Nanobody replacements against a bacterial HEPN domain protein

The target was a bacterial HEPN domain-containing protein, possibly a single domain of it, and the binder was a 122-residue nanobody.

Target sequence: MQKTIDYWLEEAEEASKVADHLFEKKDFSYSLFFGHLAVEKIIKAIYIKKRNEHAPQIHNLVRLAEQAGIALSAEQKETLIIITAFNLESRYPDEKRSFRIKCTEQYTKVELTKIREVIKWLKSIMQS

Starting nanobody: QVQLAESGGGLVQAGGSLRLSCAASGRTLGILSMGWFRQAPGKERDFVAGIWVPGSITYYADSVKGRFTITRDNYKNTLYLQMDSLKPEDTAVYYCKGLVLYEDEPDIVEVWGQGTLVTVSS

Predicted starting complex, target first:
């Protein structure tokens, strides 16, 4: 299982690098999508570490975190609900079309900062 | 499961106004997005207006900008569409859509109402 944990951690790092690159290129909605993928992949790594099982195919980050045994405060749950919504940016053409116009540099910078804080928190759980 | 119920459709003269309501009921972790779509006879279903529930970010199709206003009442869990300066081209069945997150579902779930007819006469 350690190889599988390392796989998901490497995938999360790659997704985070892609999110940063997309932000530099001003592809703001895609940057948030890849940021949410980084969060998902770290939670999968935690799942495997704690459960000694392969991670399920779950895009609902609240459900995935709870199944991974992560205790969520109300604030943390709300944050994961918001990050989960960045998945629908790529999958729901009518919603993504209008929302992409609203993904300004400032909005995206704020949301990426929140994502980076979540990633830091999840990495700390990996060390415990 | 979330259920969506539209109301407020009817017949109105060109230049008039209508307000549509969409009441959301049922258990959920959260509603991520709500929106209005419309379908005229023989046409494809088109996006009208939406609201990204976290942060209450609204967005509109170009054809309705400045005439339609989408709002949401968080306490009643009800979405509204205020339609002003109505045109015959706005005649359609209007549908409410929700993108919903459930605790026991692995993915985001798409939910639709049954629709409400709006007819705008010349």
């Amino acid at each position: 299982m350690q190889k599988t944990i390392d796989y998901w951690l490497e995938e999360a790092e790659e997704a985070s690098k892609v999110a940063d690159h997309l932000f530099e290129k001003k592809d703001f909605s895609y940057s948030l999508f890849f940021g949410h993928l980084a969060v998902e992949k770290i939670i999968k790594a935690i799942y495997i570490k704690k459960r000694n099982e392969h991670a399920p195919q779950i895009h609902n980050l609240v459900r995935l975190a709870e199944q991974a045994g992560i205790a969520l405060s109300a604030e943390q749950k709300e944050t994961l609900i918001i990050i989960t919504a960045f998945n629908l940016e790529s999958r729901y053409p009518d919603e993504k079309r209008s929302f992409r116009i609203k993904c300004t540099e400032q909005y995206t910078k704020v949301e990426l900062t929140k994502i980076r804080e979540v990633i830091k928190w999840l990495k700390s759980i990996m060390q415990s | 499961q979330v259920q969506l119920a539209e109301s407020g459709g009817g017949l109105v003269q060109a230049g008039g106004s209508l307000r549509l309501s969409c009441a959301a009921s049922g258990r959920t972790l959260g509603i991520l997005s709500m929106g209005w779509f419309r379908q005229a006879p023989g046409k494809e279903r088109d996006f009208v207006a939406g609201i990204w529930v976290p942060g209450s970010i609204t967005y509109y199709a170009d054809s309705v900008k400045g005439r339609f206003t989408i709002t949401r009442d968080n306490y009643k869990n009800t979405l509204y569409l205020q339609m002003d300066s109505l045109k015959p081209e706005d005649t359609a069945v209007y549908y409410c859509k929700g993108l919903v997150l459930y605790e026991d579902e692995p993915d985001i779930v798409e939910v639709w109402g049954q629709g409400t007819l709006v007819t705008v006469s010349s």

The target site combined helical surface, including Val62, Ile81 to Asn87 and residues from Asp94 to Tyr107, with loop residues Gln57 to Asn60, Leu88, Arg91 and Tyr92. Numbering ran sequentially along each chain, without an antibody scheme. All structures and outcomes here were computed, and none came from a binding measurement.

Each trial changed the nanobody and was compared with the parent, the best design up to that point.

Trial 1. Trp52Leu, Ile57Val and Thr58Leu, all in CDR2, gave a predicted gain. Trp52 had lain against target Ala85, Leu88 and Phe99, whereas the smaller leucine met Ser98, Phe99 and Lys102. Val57 kept target Lys102 and added Ser98 and Ile101, while position 58 made no lasting contact either way. Binder Lys97 also gained a salt bridge to target Asp94. Repacking along this helix may have helped, though no single replacement could be credited. This variant became the parent.

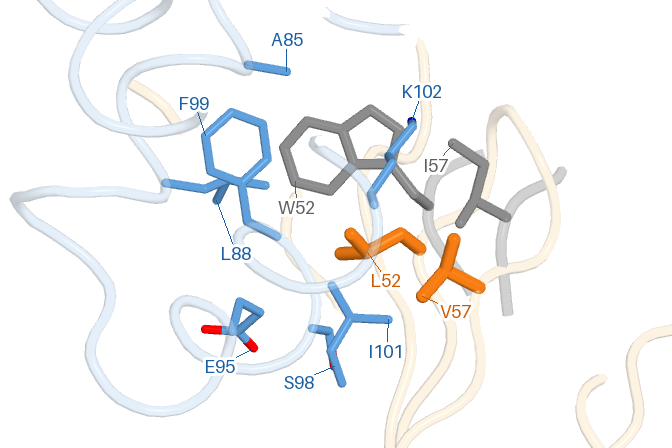
Trp52Leu and Ile57Val near target Leu88, Ser98, Phe99 and Lys102, with old side chains gray, new ones orange and target residues blue. In every panel, a dashed line is a polar contact in that particular model; a bond that most other predictions lack is treated as absent in the text.

Trial 2. Tyr59Ser in CDR2, with Asp107Ser and Ile108Asn in CDR3, ranked far worse. In the parent, Tyr59 had covered target Arg97, Ser98 and Ile101, Asp107 had hydrogen-bonded to the backbone of target His59, and Ile108 had rested on target Thr84 and Tyr92. The variant could not be placed reliably, perhaps because small polar side chains gave up too much packing surface.

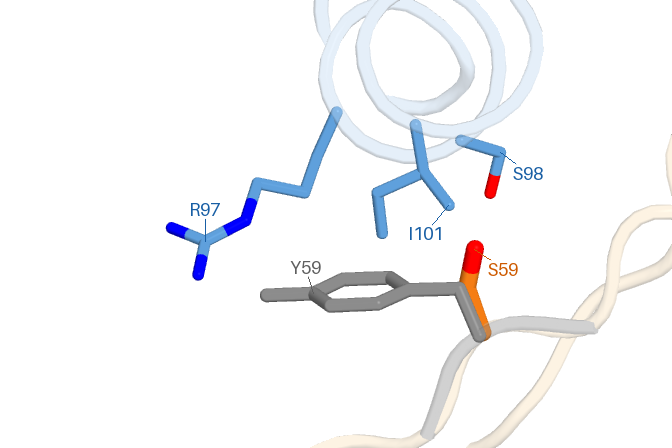
Tyr59Ser beside target Arg97, Ser98 and Ile101, with the variant laid onto the parent's pose.

Trial 3. Ser33Thr in CDR1, with Ser56Gly and Val57Ile in CDR2, underperformed in silico. Thr33 packed against target Glu95, which serine had only grazed. Ile57 met the same target residues as valine, and position 56 stayed out of steady contact. Binder Asp107 lost its hydrogen bond to target His59, but the contacts offered no clear explanation.

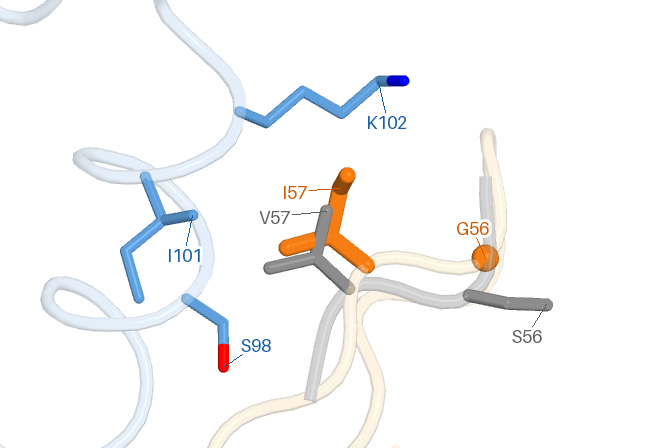
Val57Ile and Ser56Gly with target Ser98, Ile101 and Lys102.

Trial 4. Leu29Asp and Leu32Ile in CDR1, with Glu105Asp in CDR3, brought a large predicted loss. The leucines had touched target Val62 and Ala85 respectively, and the backbone of Glu105 had bonded to target Asn60. No dependable binding arrangement emerged. A carboxylate facing valine was a plausible cost, although it was not tested alone.

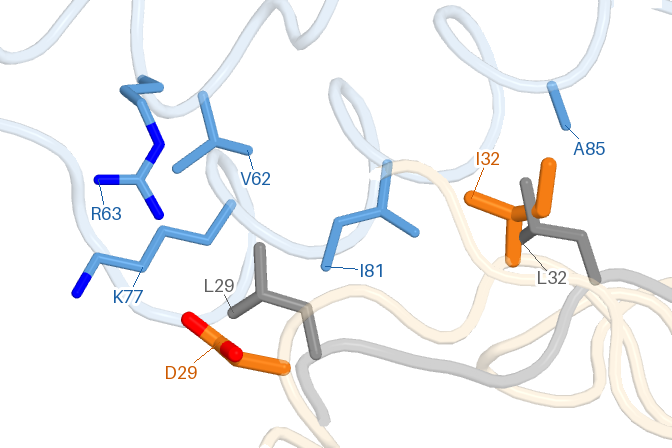
Leu32Ile and Leu29Asp near target Val62, Ile81 and Ala85.

Trial 5. With Leu52Gly in CDR2 and Leu99Glu and Glu103Tyr in CDR3, predicted affinity was much lower. Glycine removed the side chain that had met target Ser98, Phe99 and Lys102, and Glu99 replaced a leucine lying on target Tyr92 and Glu95. Tyr103 removed a negative charge near target Glu66, but any relief was evidently insufficient, and the complex was modelled without confidence.

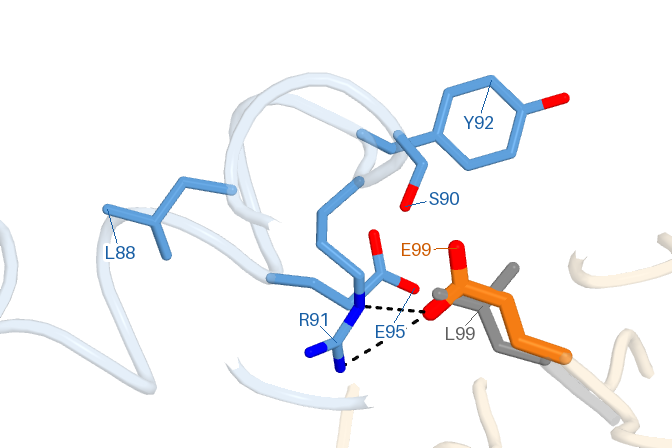
Leu99Glu among target Leu88, Arg91, Tyr92 and Glu95.

Trial 6. The CDR3 replacements Leu99Met, Leu101Val and Glu103Asn ranked far below the parent. Leu101 had fitted against target Asn60, Ile81 and Thr84, and the shorter, β-branched valine may have filled that space poorly. With the pose uncertain, this could not be separated from the changes beside target Tyr92 and Glu66.

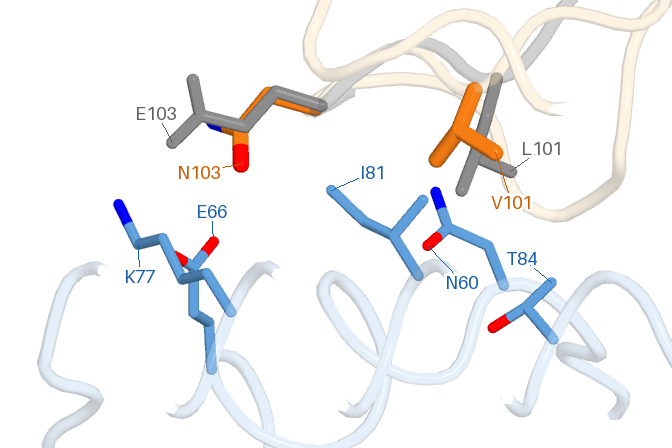
Glu103Asn and Leu101Val with target Asn60, Glu66, Ile81 and Thr84.

Trial 7. Leu52Glu in CDR2, with Leu101Phe and Pro106Ala in CDR3, underperformed badly in silico. The trial put a charge where leucine had met target Phe99 and a bulky ring where leucine had met target Ile81. It also removed a proline that packed on target Ile58 and made backbone hydrogen bonds with target His59 and Asn60. Any of these might have accounted for the lack of a credible pose.

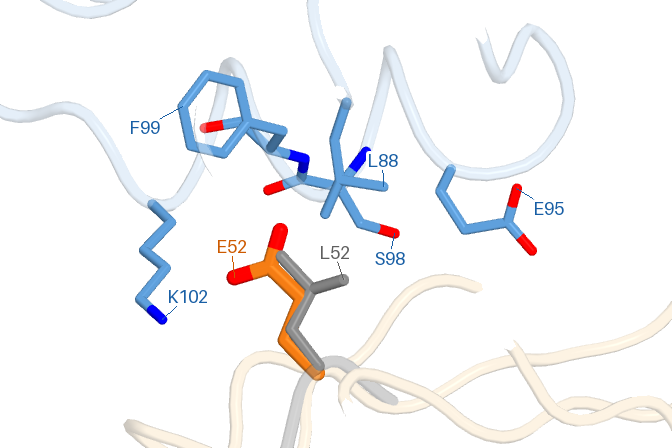
Leu52Glu near target Ser98, Phe99 and Lys102, with the variant superposed on the parent's pose.

Trial 8. Tyr59Lys in CDR2, with Leu99Trp and Leu101Asp in CDR3, produced a large predicted loss. Lys59 replaced a ring that had lain on target Arg97, Trp99 added bulk near target Tyr92, and Asp101 brought charge to the spot beside target Ile81. Repulsion, crowding and lost nonpolar contact were all possible, but the placement was too uncertain to distinguish them.

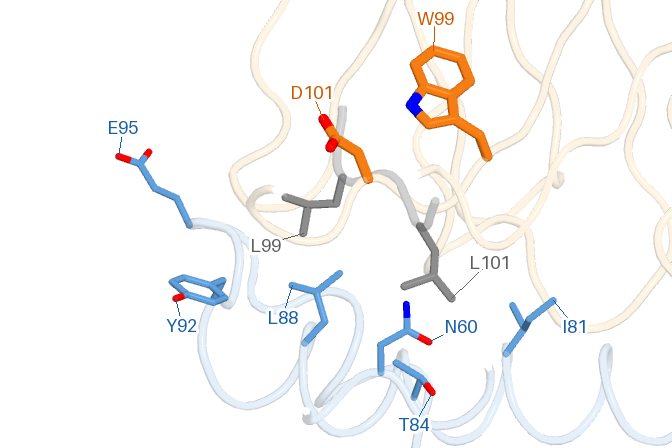
Leu101Asp and Leu99Trp with target Ile81, Thr84, Tyr92 and Glu95.

Trial 9. Tyr59Ser in CDR2, with Lys97Asn and Leu101Thr in CDR3, ranked far worse. Lys97 had formed salt bridges with target Asp94 and Glu95, which neutral asparagine could not reproduce, and the other replacements shrank packing side chains. The variant found no convincing pose, and the parent from trial 1 stayed in place.

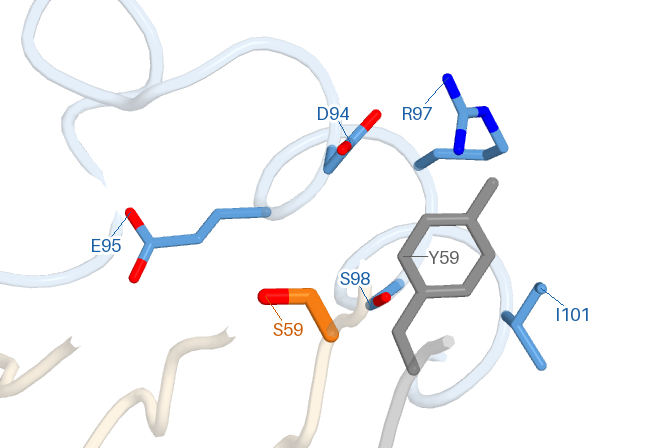
Tyr59Ser near target Glu95, Arg97, Ser98 and Ile101.

Trial 10. Val57Ile and Leu58Thr in CDR2, with Leu99Asp in CDR3, outperformed the parent in silico. Positions 57 and 58 thus regained their starting residues, and the pose shifted. Ile57 now met target Phe99, Lys102 and Tyr107, while Thr58 brushed Lys102. Asp99 moved from leucine's partners, target Tyr92 and Glu95, to pack on Leu88, though its charge remained near Glu95. Binder Leu32, Phe37 and Phe47 gained target Thr84, Tyr92 and Asp94 respectively. The new seating may have outweighed the repulsion, but no replacement was isolated. All three were carried into the new parent.

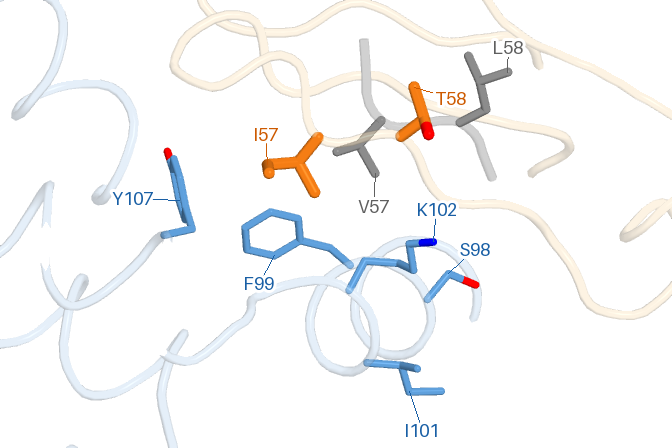
Val57Ile and Leu58Thr beside target Phe99, Lys102 and Tyr107.

Trial 11. For Leu29Phe in CDR1, Ile57Asp in CDR2 and Ile108Leu in CDR3, predicted affinity was far lower. The original side chains had packed on target Val62, on Phe99, Lys102 and Tyr107, and on Thr84 and Leu88, respectively. Aspartate seemed a poor match for the aromatic patch despite the nearby lysine, but without a trustworthy pose the two shape changes remained suspects too.

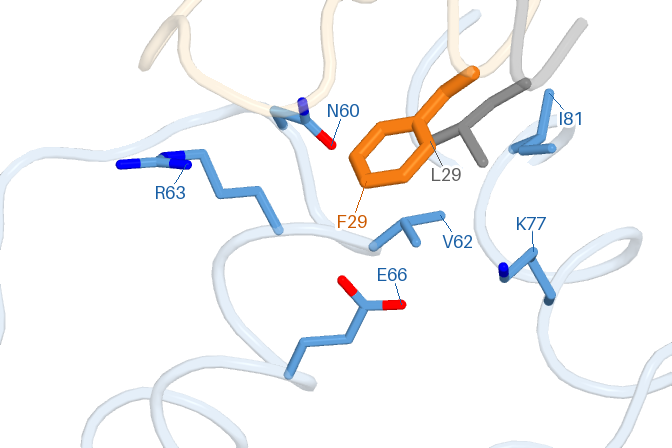
Leu29Phe near target Asn60, Val62, Arg63 and Ile81.

Trial 12. Leu52Ile and Pro54Phe in CDR2, with Pro106Ser in CDR3, led to a large predicted loss. Leu52 had touched target Phe99 and Tyr107. Pro54 had packed on target Ile82 and Ala85, its backbone bonding to Tyr107, and Pro106 had sat against the target's Ile58 to Asn60 loop. Removing both prolines may have loosened the binder loops, and no reliable complex was obtained.

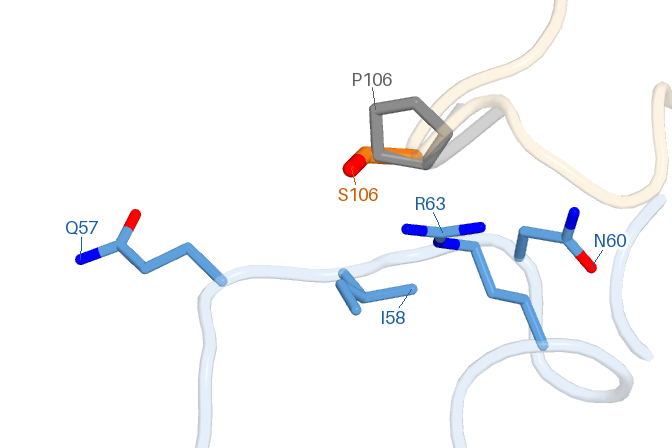
Pro106Ser beside target Gln57, Ile58, Asn60 and Arg63.

Trial 13. Leu52Phe alone, in CDR2, ranked better. Leucine had reached target Phe99 and Tyr107, while phenylalanine contacted Ala85, Phe86, Leu88 and Phe99. The backbone of binder Thr58 also gained a hydrogen bond to target Lys102. The ring probably filled this hydrophobic pocket more completely than leucine had. This variant became the parent.

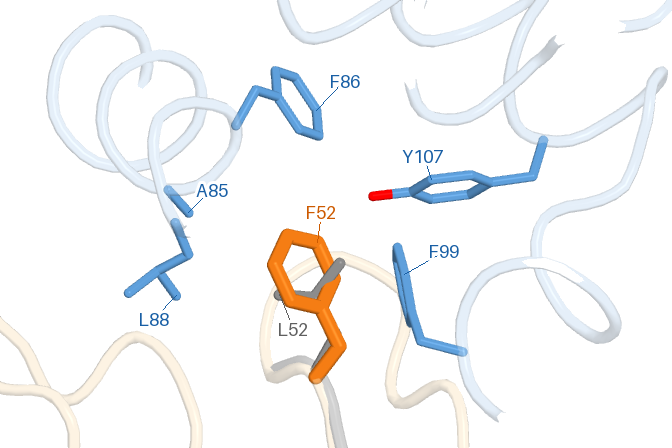
Leu52Phe among target Ala85, Phe86, Leu88, Phe99 and Tyr107.

Trial 14. Glu110Tyr in CDR3 gave much lower predicted affinity. Glutamate had formed a salt bridge with target Arg91, whereas tyrosine only skimmed target Ser90. Binder Phe52 lost target Leu88, Pro54 lost Ala85, and Thr58 lost its bond to Lys102. A new salt bridge from binder Glu103 to target Lys77 did not compensate, suggesting that the Arg91 pairing helped seat the whole nanobody.

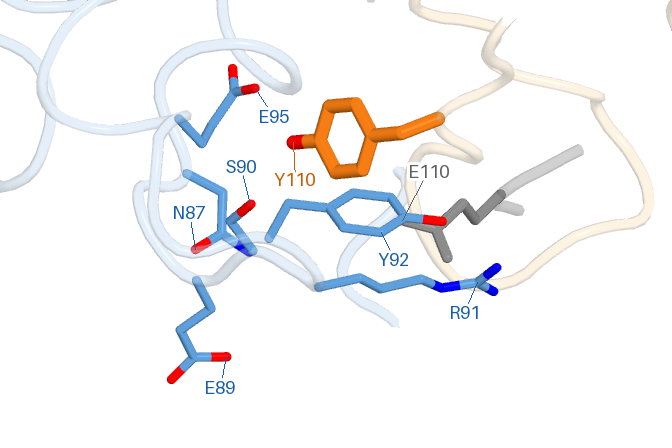
Glu110Tyr near target Ser90, Arg91 and Tyr92.

Trial 15. Leu32Ala in CDR1 ranked far worse. Leucine had spanned target Thr84 and Ala85, but alanine reached only Ala85. The same CDR2 contacts were lost as in trial 14, and binder Asp99 sat close to the like charge of target Glu95. Despite new hydrogen bonds elsewhere, leucine's bulk appeared to be needed to support the neighboring packing.

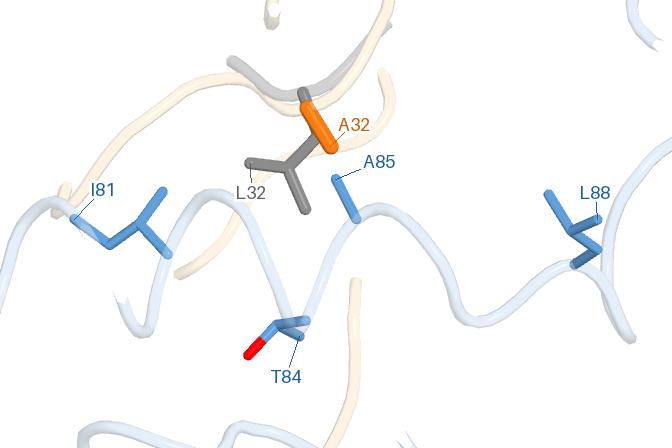
Leu32Ala with target Ile81, Thr84, Ala85 and Leu88.

Trial 16. Leu29Ser in CDR1 underperformed by a wide margin in silico. Leucine had rested on target Val62, and serine made no sustained contact. Binder Leu32 lost target Thr84, Pro54 lost Ala85, and Thr58 lost its bond to Lys102. This small hydrophobic contact thus seemed to steady much more than its own loop.

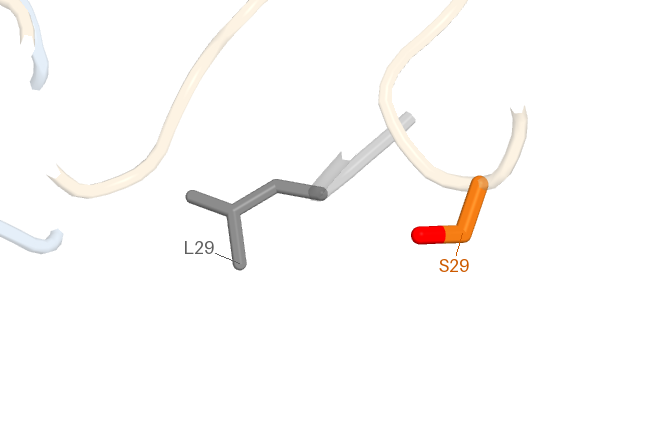
Leu29Ser with the parent laid onto the new pose, where no target residue was near enough to draw.

The design from trial 13 was the best overall. It ranked far better than the start, had a confidently predicted interface, and differed only by Trp52Phe and Leu99Asp.

Final nanobody: QVQLAESGGGLVQAGGSLRLSCAASGRTLGILSMGWFRQAPGKERDFVAGIFVPGSITYYADSVKGRFTITRDNYKNTLYLQMDSLKPEDTAVYYCKGDVLYEDEPDIVEVWGQGTLVTVSS

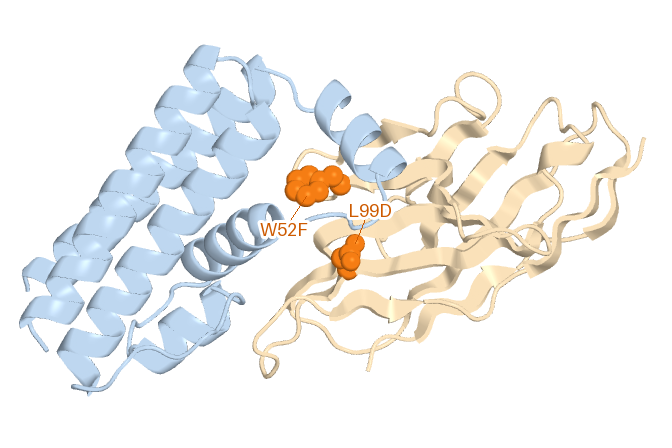
The final complex, with the target pale blue, the binder pale orange and side chains differing from the start as orange spheres.

For this target, the predictions favored hydrophobic packing supported by well-placed charges. Single replacements gave the clearest evidence: phenylalanine over leucine at binder position 52, in the pocket of target Ala85, Phe86, Leu88 and Phe99; leucine at 29 on target Val62; leucine at 32 on target Thr84 and Ala85; and glutamate at 110 facing target Arg91.

Grouped replacements suggested, less firmly, keeping binder Ile57 and Tyr59 against the target's Phe99 and Lys102, Lys97 opposite target Glu95, Leu101 and Ile108 around target Thr84, and the prolines at 54 and 106. Asp99 belonged to the best design, but its own contribution was never isolated. The predictions argued against shrinking the CDR1 leucines, giving up the Arg91 salt bridge, or changing several packing residues at once to small or charged ones.